Side-chain replacements in a minibinder directed at ribosomal protein uL29

The target was the bacterial large ribosomal subunit protein uL29: MLKVKDLLSLGADELKDKATKMKKELMQLRFQSMTGKLERQTAMRETKRDIARILTVIHQKNREKSK

The starting design was a minibinder of 94 residues: SYAAIKALHINVRERMAALTRSEARASGLSPAFVREKIRETDRAVKENLALGKRELGKAGGKAEKEAVLDAATQRLMGKLLDIHEEIVKASLNQ

The predicted pose of the binder on its target:
Amino acid sequence: MLKVKDLLSLGADELKDKATKMKKELMQLRFQSMTGKLERQTAMRETKRDIARILTVIHQKNREKSK
Amino acid sequence: SYAAIKALHINVRERMAALTRSEARASGLSPAFVREKIRETDRAVKENLALGKRELGKAGGKAEKEAVLDAATQRLMGKLLDIHEEIVKASLNQ
């Protein structure tokens, strides 16, 4: 589980790369769910929350740059 | 079985289309971009299923057939992950 404090230390490109990787991970979990191979159903929810945290920090950094 | 893998391919195609539209709404991706990614998905699913069916017909025993079905599933996942990554990158660069 990602913490916003740790994300704030990353640059914009690093955050975008992390978001891309996490969305890829979410897609892999969806495939596992469709094939009956997903053992922990909370994994998708946890991954979705981590993605939301990354996107929030990206938006926050974008607002700070415009100042 | 082939019936199960076909159902999986259809389900995955529908889920991918829904995900593409969701990303487009969130990021303002053009309708043309969305249509193209949906067409790429449809093509990848159709081609992968046809290849899997052909390989299944060549498999001799149960273990070989199971390996073909697993390979088809992994190949589909890989193709769709590539398309999804393009969508995500476009979304983040808006």

The site was a largely helical stretch of the target from Lys16 to Lys37, where Met27, Phe31 and Met34 formed a hydrophobic patch among basic side chains. The binder met it with its first and third helices. All structures and binding effects described here were computed, and none was measured experimentally. Each variant was made from the best design so far, called the incumbent, and its replacements were carried forward only if it displaced that design.

1. E23F and L92R replaced binder Glu23, which formed a salt bridge with target Lys23, and binder Leu92, which rested against target Lys16. The prediction was that the pair probably impaired binding severely. No reliable pose emerged, so new contacts could not be assigned. Losing the salt bridge and bringing arginine near a lysine were both plausible causes.

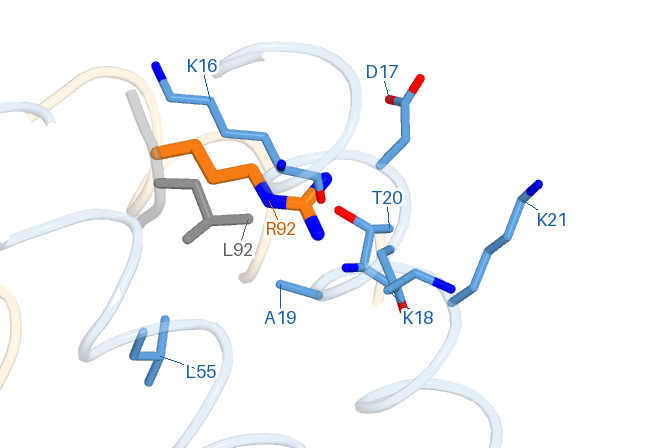
L92R is overlaid on the earlier design's pose near target Lys16, Ala19 and Thr20, with the old side chain gray, the new one orange and target residues blue. Throughout, dashed lines are the polar contacts of just the one model drawn; the discussion ignores those that don't recur across predictions.

2. R15Q, T20S and H84Y came together. Binder Arg15 had touched target Met34, and binder His84 target Lys23 and Met27, while the binder's Thr20 had no stable contact. With these included, the binder was expected to outbind the incumbent, which it displaced. Tyr84 kept the histidine's partners, Gln15 only grazed the target, and Ser20 stayed free of it. Binder Met16 reached target Met27, and binder Glu85 formed a salt bridge with target Lys24. No single replacement could be credited from this comparison.

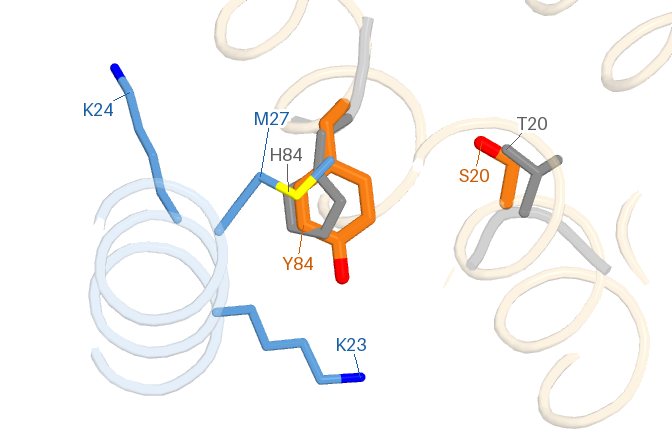
H84Y and T20S are shown with target Lys23, Lys24 and Met27.

3. V88E altered binder Val88, which sat against target Thr20 and Lys23. It was flagged for a possible large loss of predicted affinity. The complex could not be modelled with confidence. Despite the nearby lysine, the position probably needed nonpolar packing, where a carboxylate would be costly to strip of water.

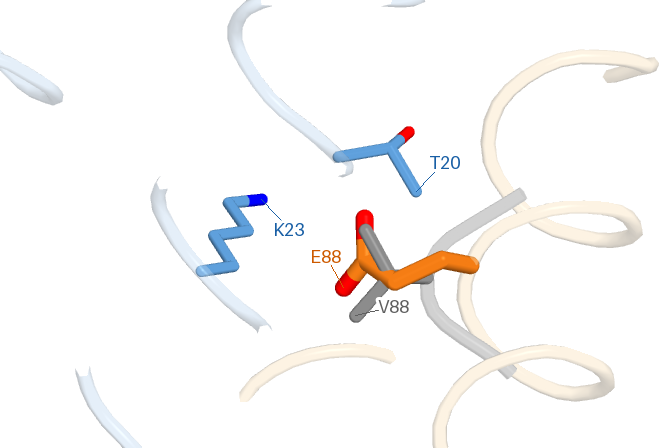
V88E is shown with target Thr20 and Lys23.

4. V88L and L92Y changed the same valine and binder Leu92, which lay against target Lys16, Ala19 and Thr20 and made a backbone hydrogen bond to that lysine. The predicted result was greatly reduced binding. Leu88 kept the valine's partners, but Tyr92 retained only packing with Lys16, and binder Lys89 left target Thr20. The larger side chains may have kept this end of the third helix from seating closely.

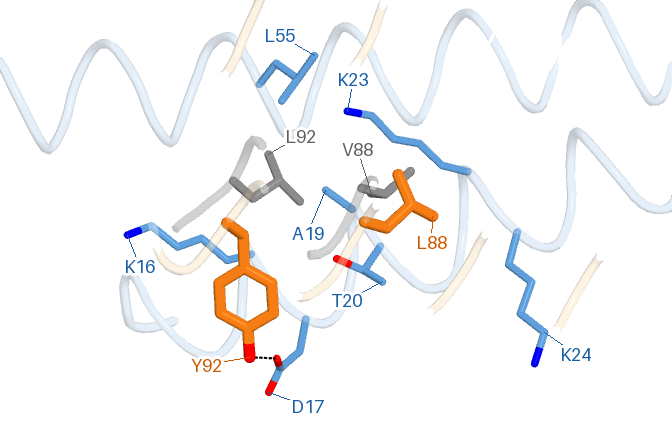
L92Y and V88L are shown with target Lys16, Ala19, Thr20 and Lys23.

5. Y84H restored histidine in place of binder Tyr84, which leaned on target Lys23 and Met27. According to the model, this probably weakened binding sharply. Histidine touched the same residues, so the contacts alone did not explain the loss, although tyrosine's larger ring may have covered them better. The isolated reversal suggested that H84Y had contributed to the gain in variant 2.

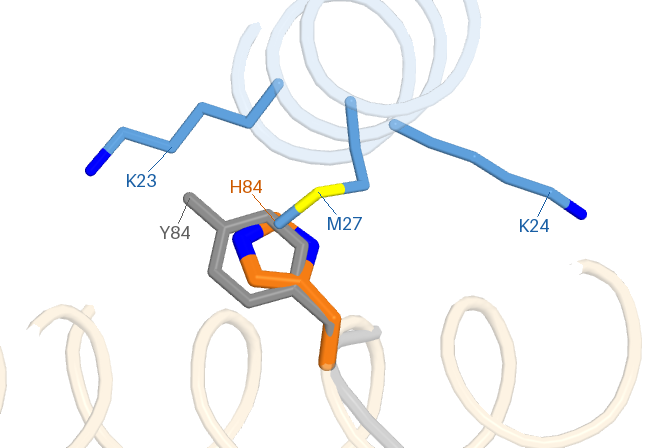
Y84H is shown with target Lys23, Lys24 and Met27.

6. Q15R and M77K replaced binder Gln15, which brushed target Met27, Arg30 and Met34, and binder Met77, which lay against target Phe31 and Thr35. With both present, the binder was expected to underperform the incumbent. Arg15 approached the like charge of target Arg30. Lys77 kept only Phe31, and binder Leu81 lost contact with that ring. Either repulsion or a charge beside the hydrophobic patch could have been responsible.

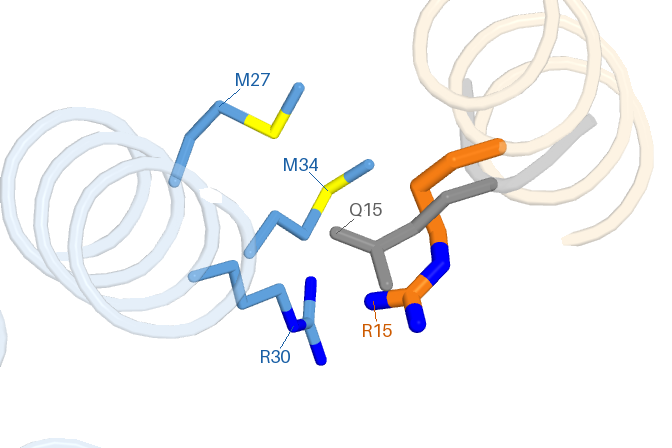
Q15R is shown with target Met27, Arg30 and Met34.

7. A3S, L8R and G28N changed binder Leu8, which touched target Met34 and Thr35, along with binder Ala3 and the loop residue Gly28, neither of which had a lasting contact. The computation indicated little or no change in affinity, and the incumbent stayed. Arg8 retained Thr35 but not Met34, while Ser3 and Asn28 remained off the interface. This edge of the site appeared tolerant.

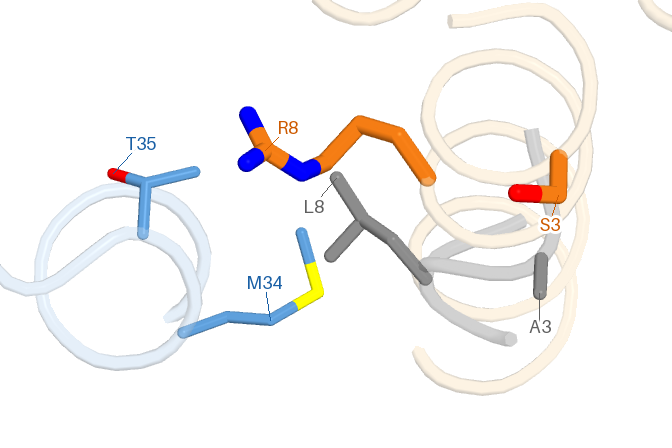
L8R and A3S are shown with target Met34 and Thr35.

8. Q74W and V88N replaced binder Gln74, in marginal contact with target Lys37, and binder Val88, set against target Thr20 and Lys23. The prediction was of much weaker binding. No dependable pose was obtained. A polar group at position 88 may have been unfavorable, as in variant 3, but the bulky tryptophan could also have contributed.

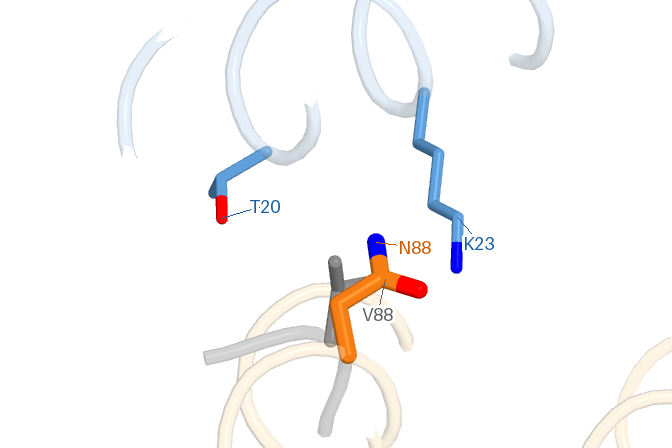
V88N is shown with target Thr20 and Lys23.

9. Q15R was paired with K79Q. Binder Gln15 had lightly touched target Met27, Arg30 and Met34, and binder Lys79 had no persistent partner. In the model the pair probably improved binding, and the variant became the incumbent. Arg15 packed against Met34 despite the nearby Arg30, while Gln79 stayed off the interface. Binder Leu80 gained target Phe31, and binder Asp82 formed a salt bridge with target Lys24. Removing a positive charge may have suited this basic site, although the two effects were not separated. In hindsight, M77K seemed the likelier liability in variant 6.

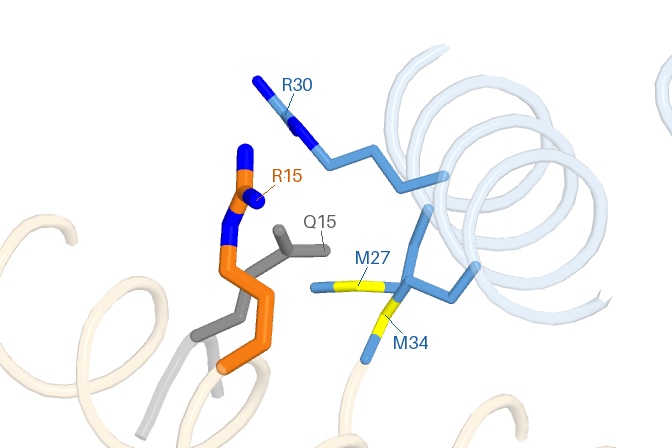
Q15R is shown beside target Met27, Arg30 and Met34.

10. R15F, E85T and L92H were combined. Binder Arg15 had touched target Met34, and binder Leu92 target Lys16, Ala19 and Thr20. Binder Glu85 had lain against target Thr20 and formed a salt bridge with target Lys24. Carrying all three replacements, the binder was expected to fall far short of the incumbent. Its placement was uncertain, and the loss of the salt bridge or of the leucine's packing offered only tentative explanations.

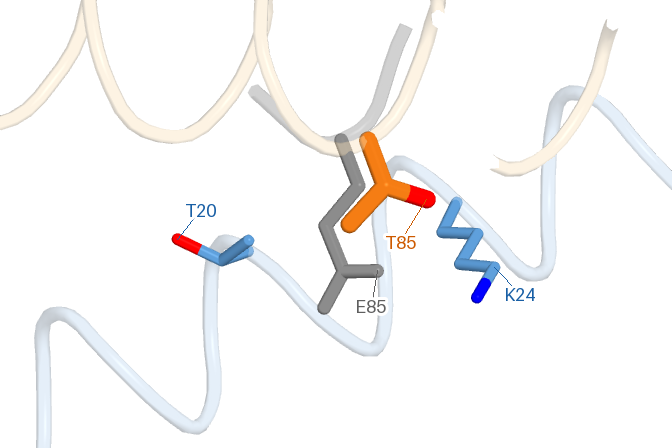
E85T is overlaid on the earlier design's pose near target Thr20 and Lys24.

11. L19S shortened binder Leu19, which packed from the first helix against target Met27 and Arg30. It was marked as a possible gain in computed affinity and was carried into the new incumbent. Ser19 scarcely reached either residue, so the contacts did not account for the improvement. A smaller, polar side chain may have relieved crowding beside Arg30.

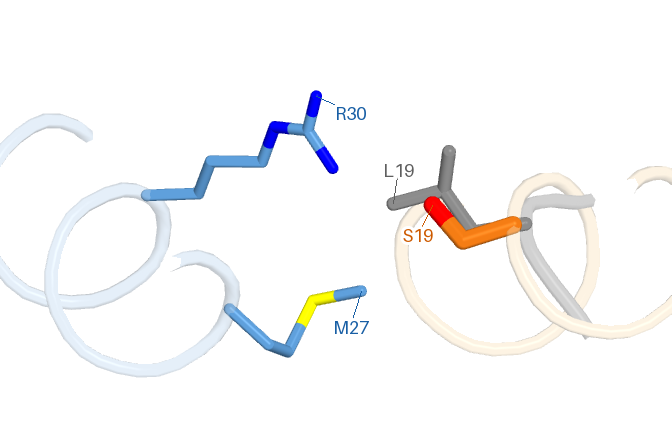
L19S is shown with target Met27 and Arg30.

12. R15K and E85M replaced binder Arg15, now against target Arg30 and Met34, and binder Glu85, paired with target Lys24. The predicted effect was reduced binding. Lys15 kept the arginine's contacts, and Met85 touched target Thr20 and Lys24 without a salt bridge. Binder Asp82 also lost its bridge, and binder Leu80 and Leu81 left target Phe31. These losses apparently outweighed new contacts made by binder Leu8 and Lys89.

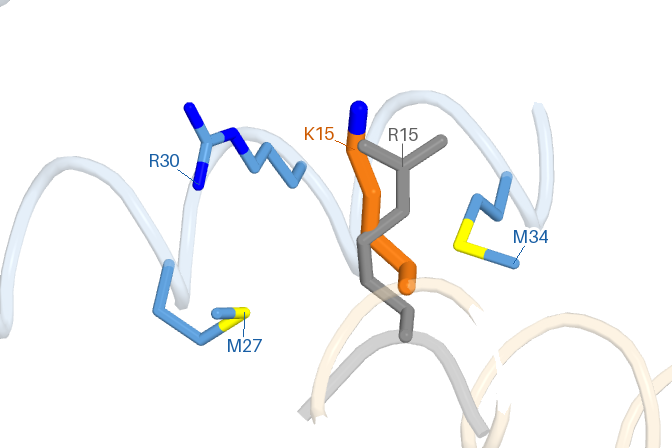
R15K is shown with target Met27, Arg30 and Met34.

13. Y84H was tried in the current incumbent, where binder Tyr84 rested on target Lys24 and Met27. As modelled, it probably impaired binding greatly. His84 kept Met27 and hydrogen-bonded to the backbone of target Lys23, but lost Lys24. Binder Glu23 no longer packed against target Lys23, while binder Glu85 and Lys89 reached target Thr20. The new contacts seemed a poor substitute for tyrosine's broader surface.

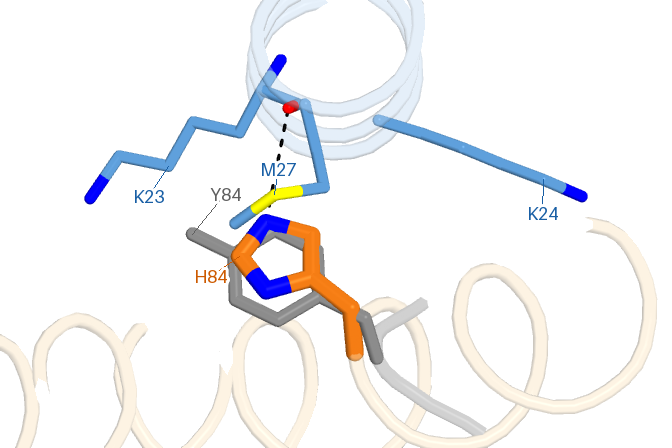
Y84H is shown beside target Lys23, Lys24 and Met27.

14. V12A accompanied Y84H, changing binder Val12, which touched target Phe31 and Met34, as well as the tyrosine on target Lys24 and Met27. With both included, the binder was expected to trail the incumbent by a wide margin. Ala12 retained only Phe31, and His84 only Met27. Since Y84H alone had produced a large predicted loss, the cost of trimming the valine remained unknown.

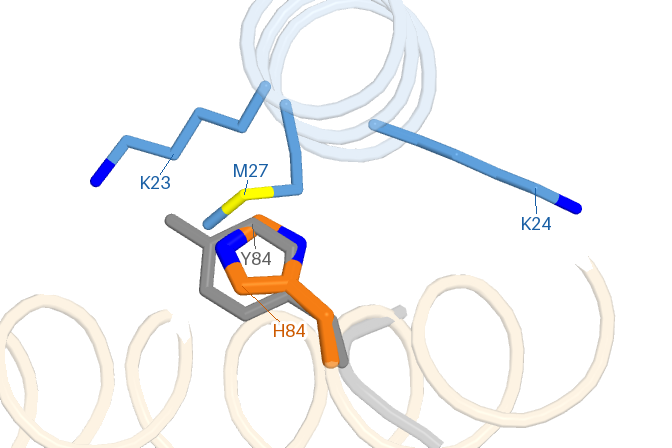
Y84H is drawn with target Lys23, Lys24 and Met27.

15. R15F and N93I replaced binder Arg15, against target Arg30 and Met34, and binder Asn93, which skimmed target Lys16. The pair was flagged for a possible loss of predicted affinity. Phe15 contacted target Met27, Arg30 and Met34, binder Met16 gained target Phe31, and Ile93 had no stable partner. Added packing and the removal of a like charge thus left the outcome unexplained.

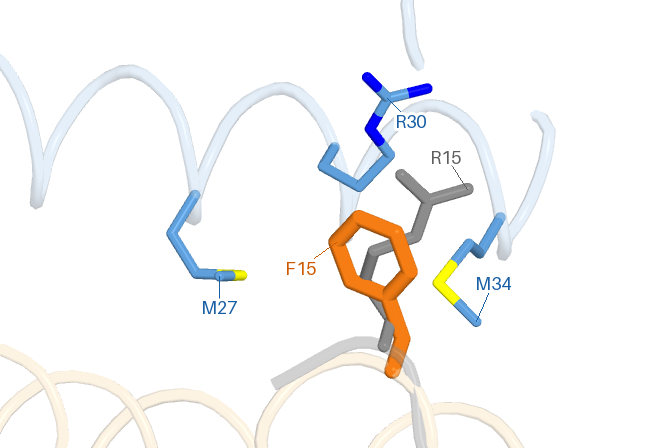
R15F is shown with target Met27, Arg30 and Met34.

16. L80M, V88A and L92K altered the binder's third helix, where Leu80 met target Phe31, Val88 met target Thr20 and Lys23, and Leu92 met target Lys16, Ala19 and Thr20. The computed verdict was a steep reduction in binding. No trustworthy arrangement was found. Alanine may have left a gap and lysine may have repelled target Lys16, but the individual effects were unresolved.

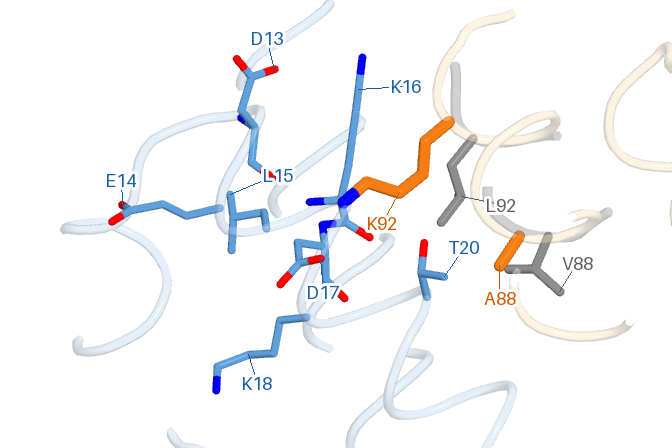
L92K and V88A are overlaid on the earlier design's pose near target Lys16, Asp17 and Thr20.

17. L92N changed only binder Leu92, seated against target Lys16, Ala19 and Thr20. The model indicated that it probably weakened binding. Asn92 still touched Lys16 and hydrogen-bonded to its backbone and to target Thr20, but lost Ala19. Hydrogen bonds that merely replace those with water often gain little, and here they apparently failed to repay the lost nonpolar packing.

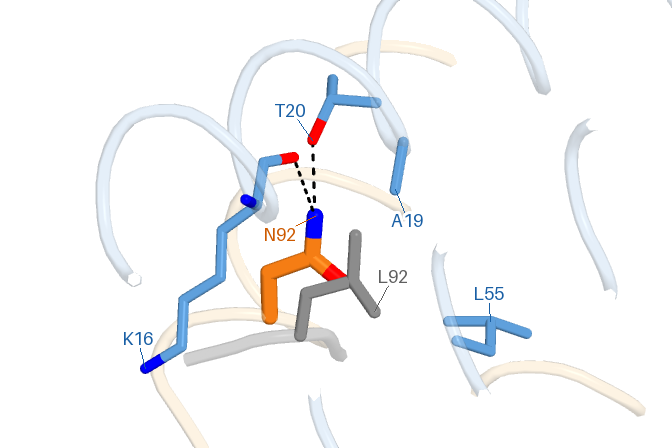
L92N is shown with target Lys16, Ala19, Thr20 and Leu55.

18. L80G and E85K replaced binder Leu80, against target Phe31, and binder Glu85, bridged to target Lys24. With this pair, the binder was expected to perform far below the incumbent. Gly80 made no lasting contact, Lys85 touched target Thr20 instead of Lys24, and binder Val12 lost target Met34. Charge reversal, lost packing and glycine's tendency to destabilize helices could each have contributed.

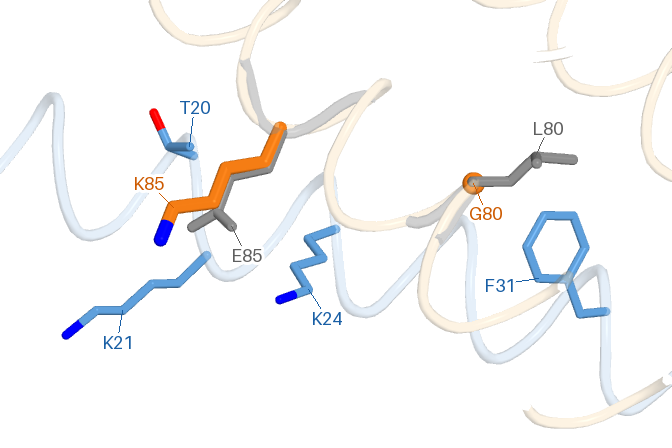
E85K and L80G are shown with target Thr20, Lys21, Lys24 and Phe31.

The best design overall was variant 11: SYAAIKALHINVRERMAASSRSEARASGLSPAFVREKIRETDRAVKENLALGKRELGKAGGKAEKEAVLDAATQRLMGQLLDIYEEIVKASLNQ

It differed from the start by L19S, T20S, K79Q and H84Y, position 15 having returned to arginine. It was predicted to bind far better than the starting design, and its interface was modelled with confidence.

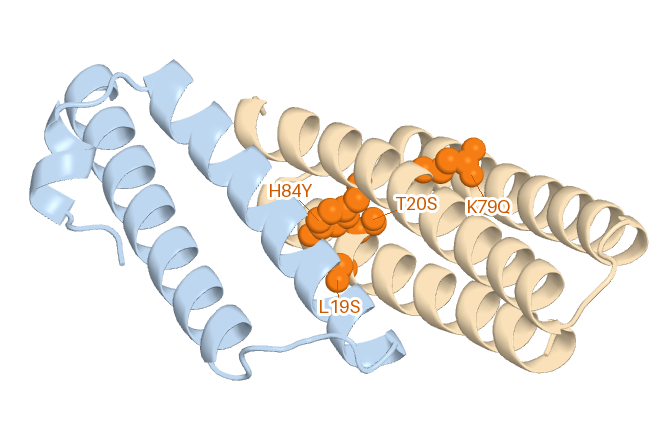
The final complex is shown with the target pale blue, the binder pale orange and the side chains that differ from the start as orange spheres.

Taken together, the predictions favored a binder whose third helix laid closely fitted, largely nonpolar side chains along the target. The clearest evidence supported tyrosine at binder position 84, against target Lys24 and Met27, valine at 88, against target Thr20 and Lys23, and leucine at 92, against target Lys16, Ala19 and Thr20. Binder Val12, Met77, Leu80 and Leu81 gathered around target Phe31, while binder Glu23, Asp70, Asp82 and Glu85 paired with target lysines, although none of these was tested alone. In the first helix, a small serine was preferred to leucine at position 19, and arginine was tolerated at 15.

The predictions disfavored histidine at binder position 84, glutamate at 88 and asparagine at 92. Every other variant that changed position 88 or 92, or removed the acid at 85, also fared worse, though always with accompanying replacements. The favored design therefore kept its hydrophobic contacts intact, without trading them for hydrogen bonds, and bordered them with acidic side chains facing the target's lysines.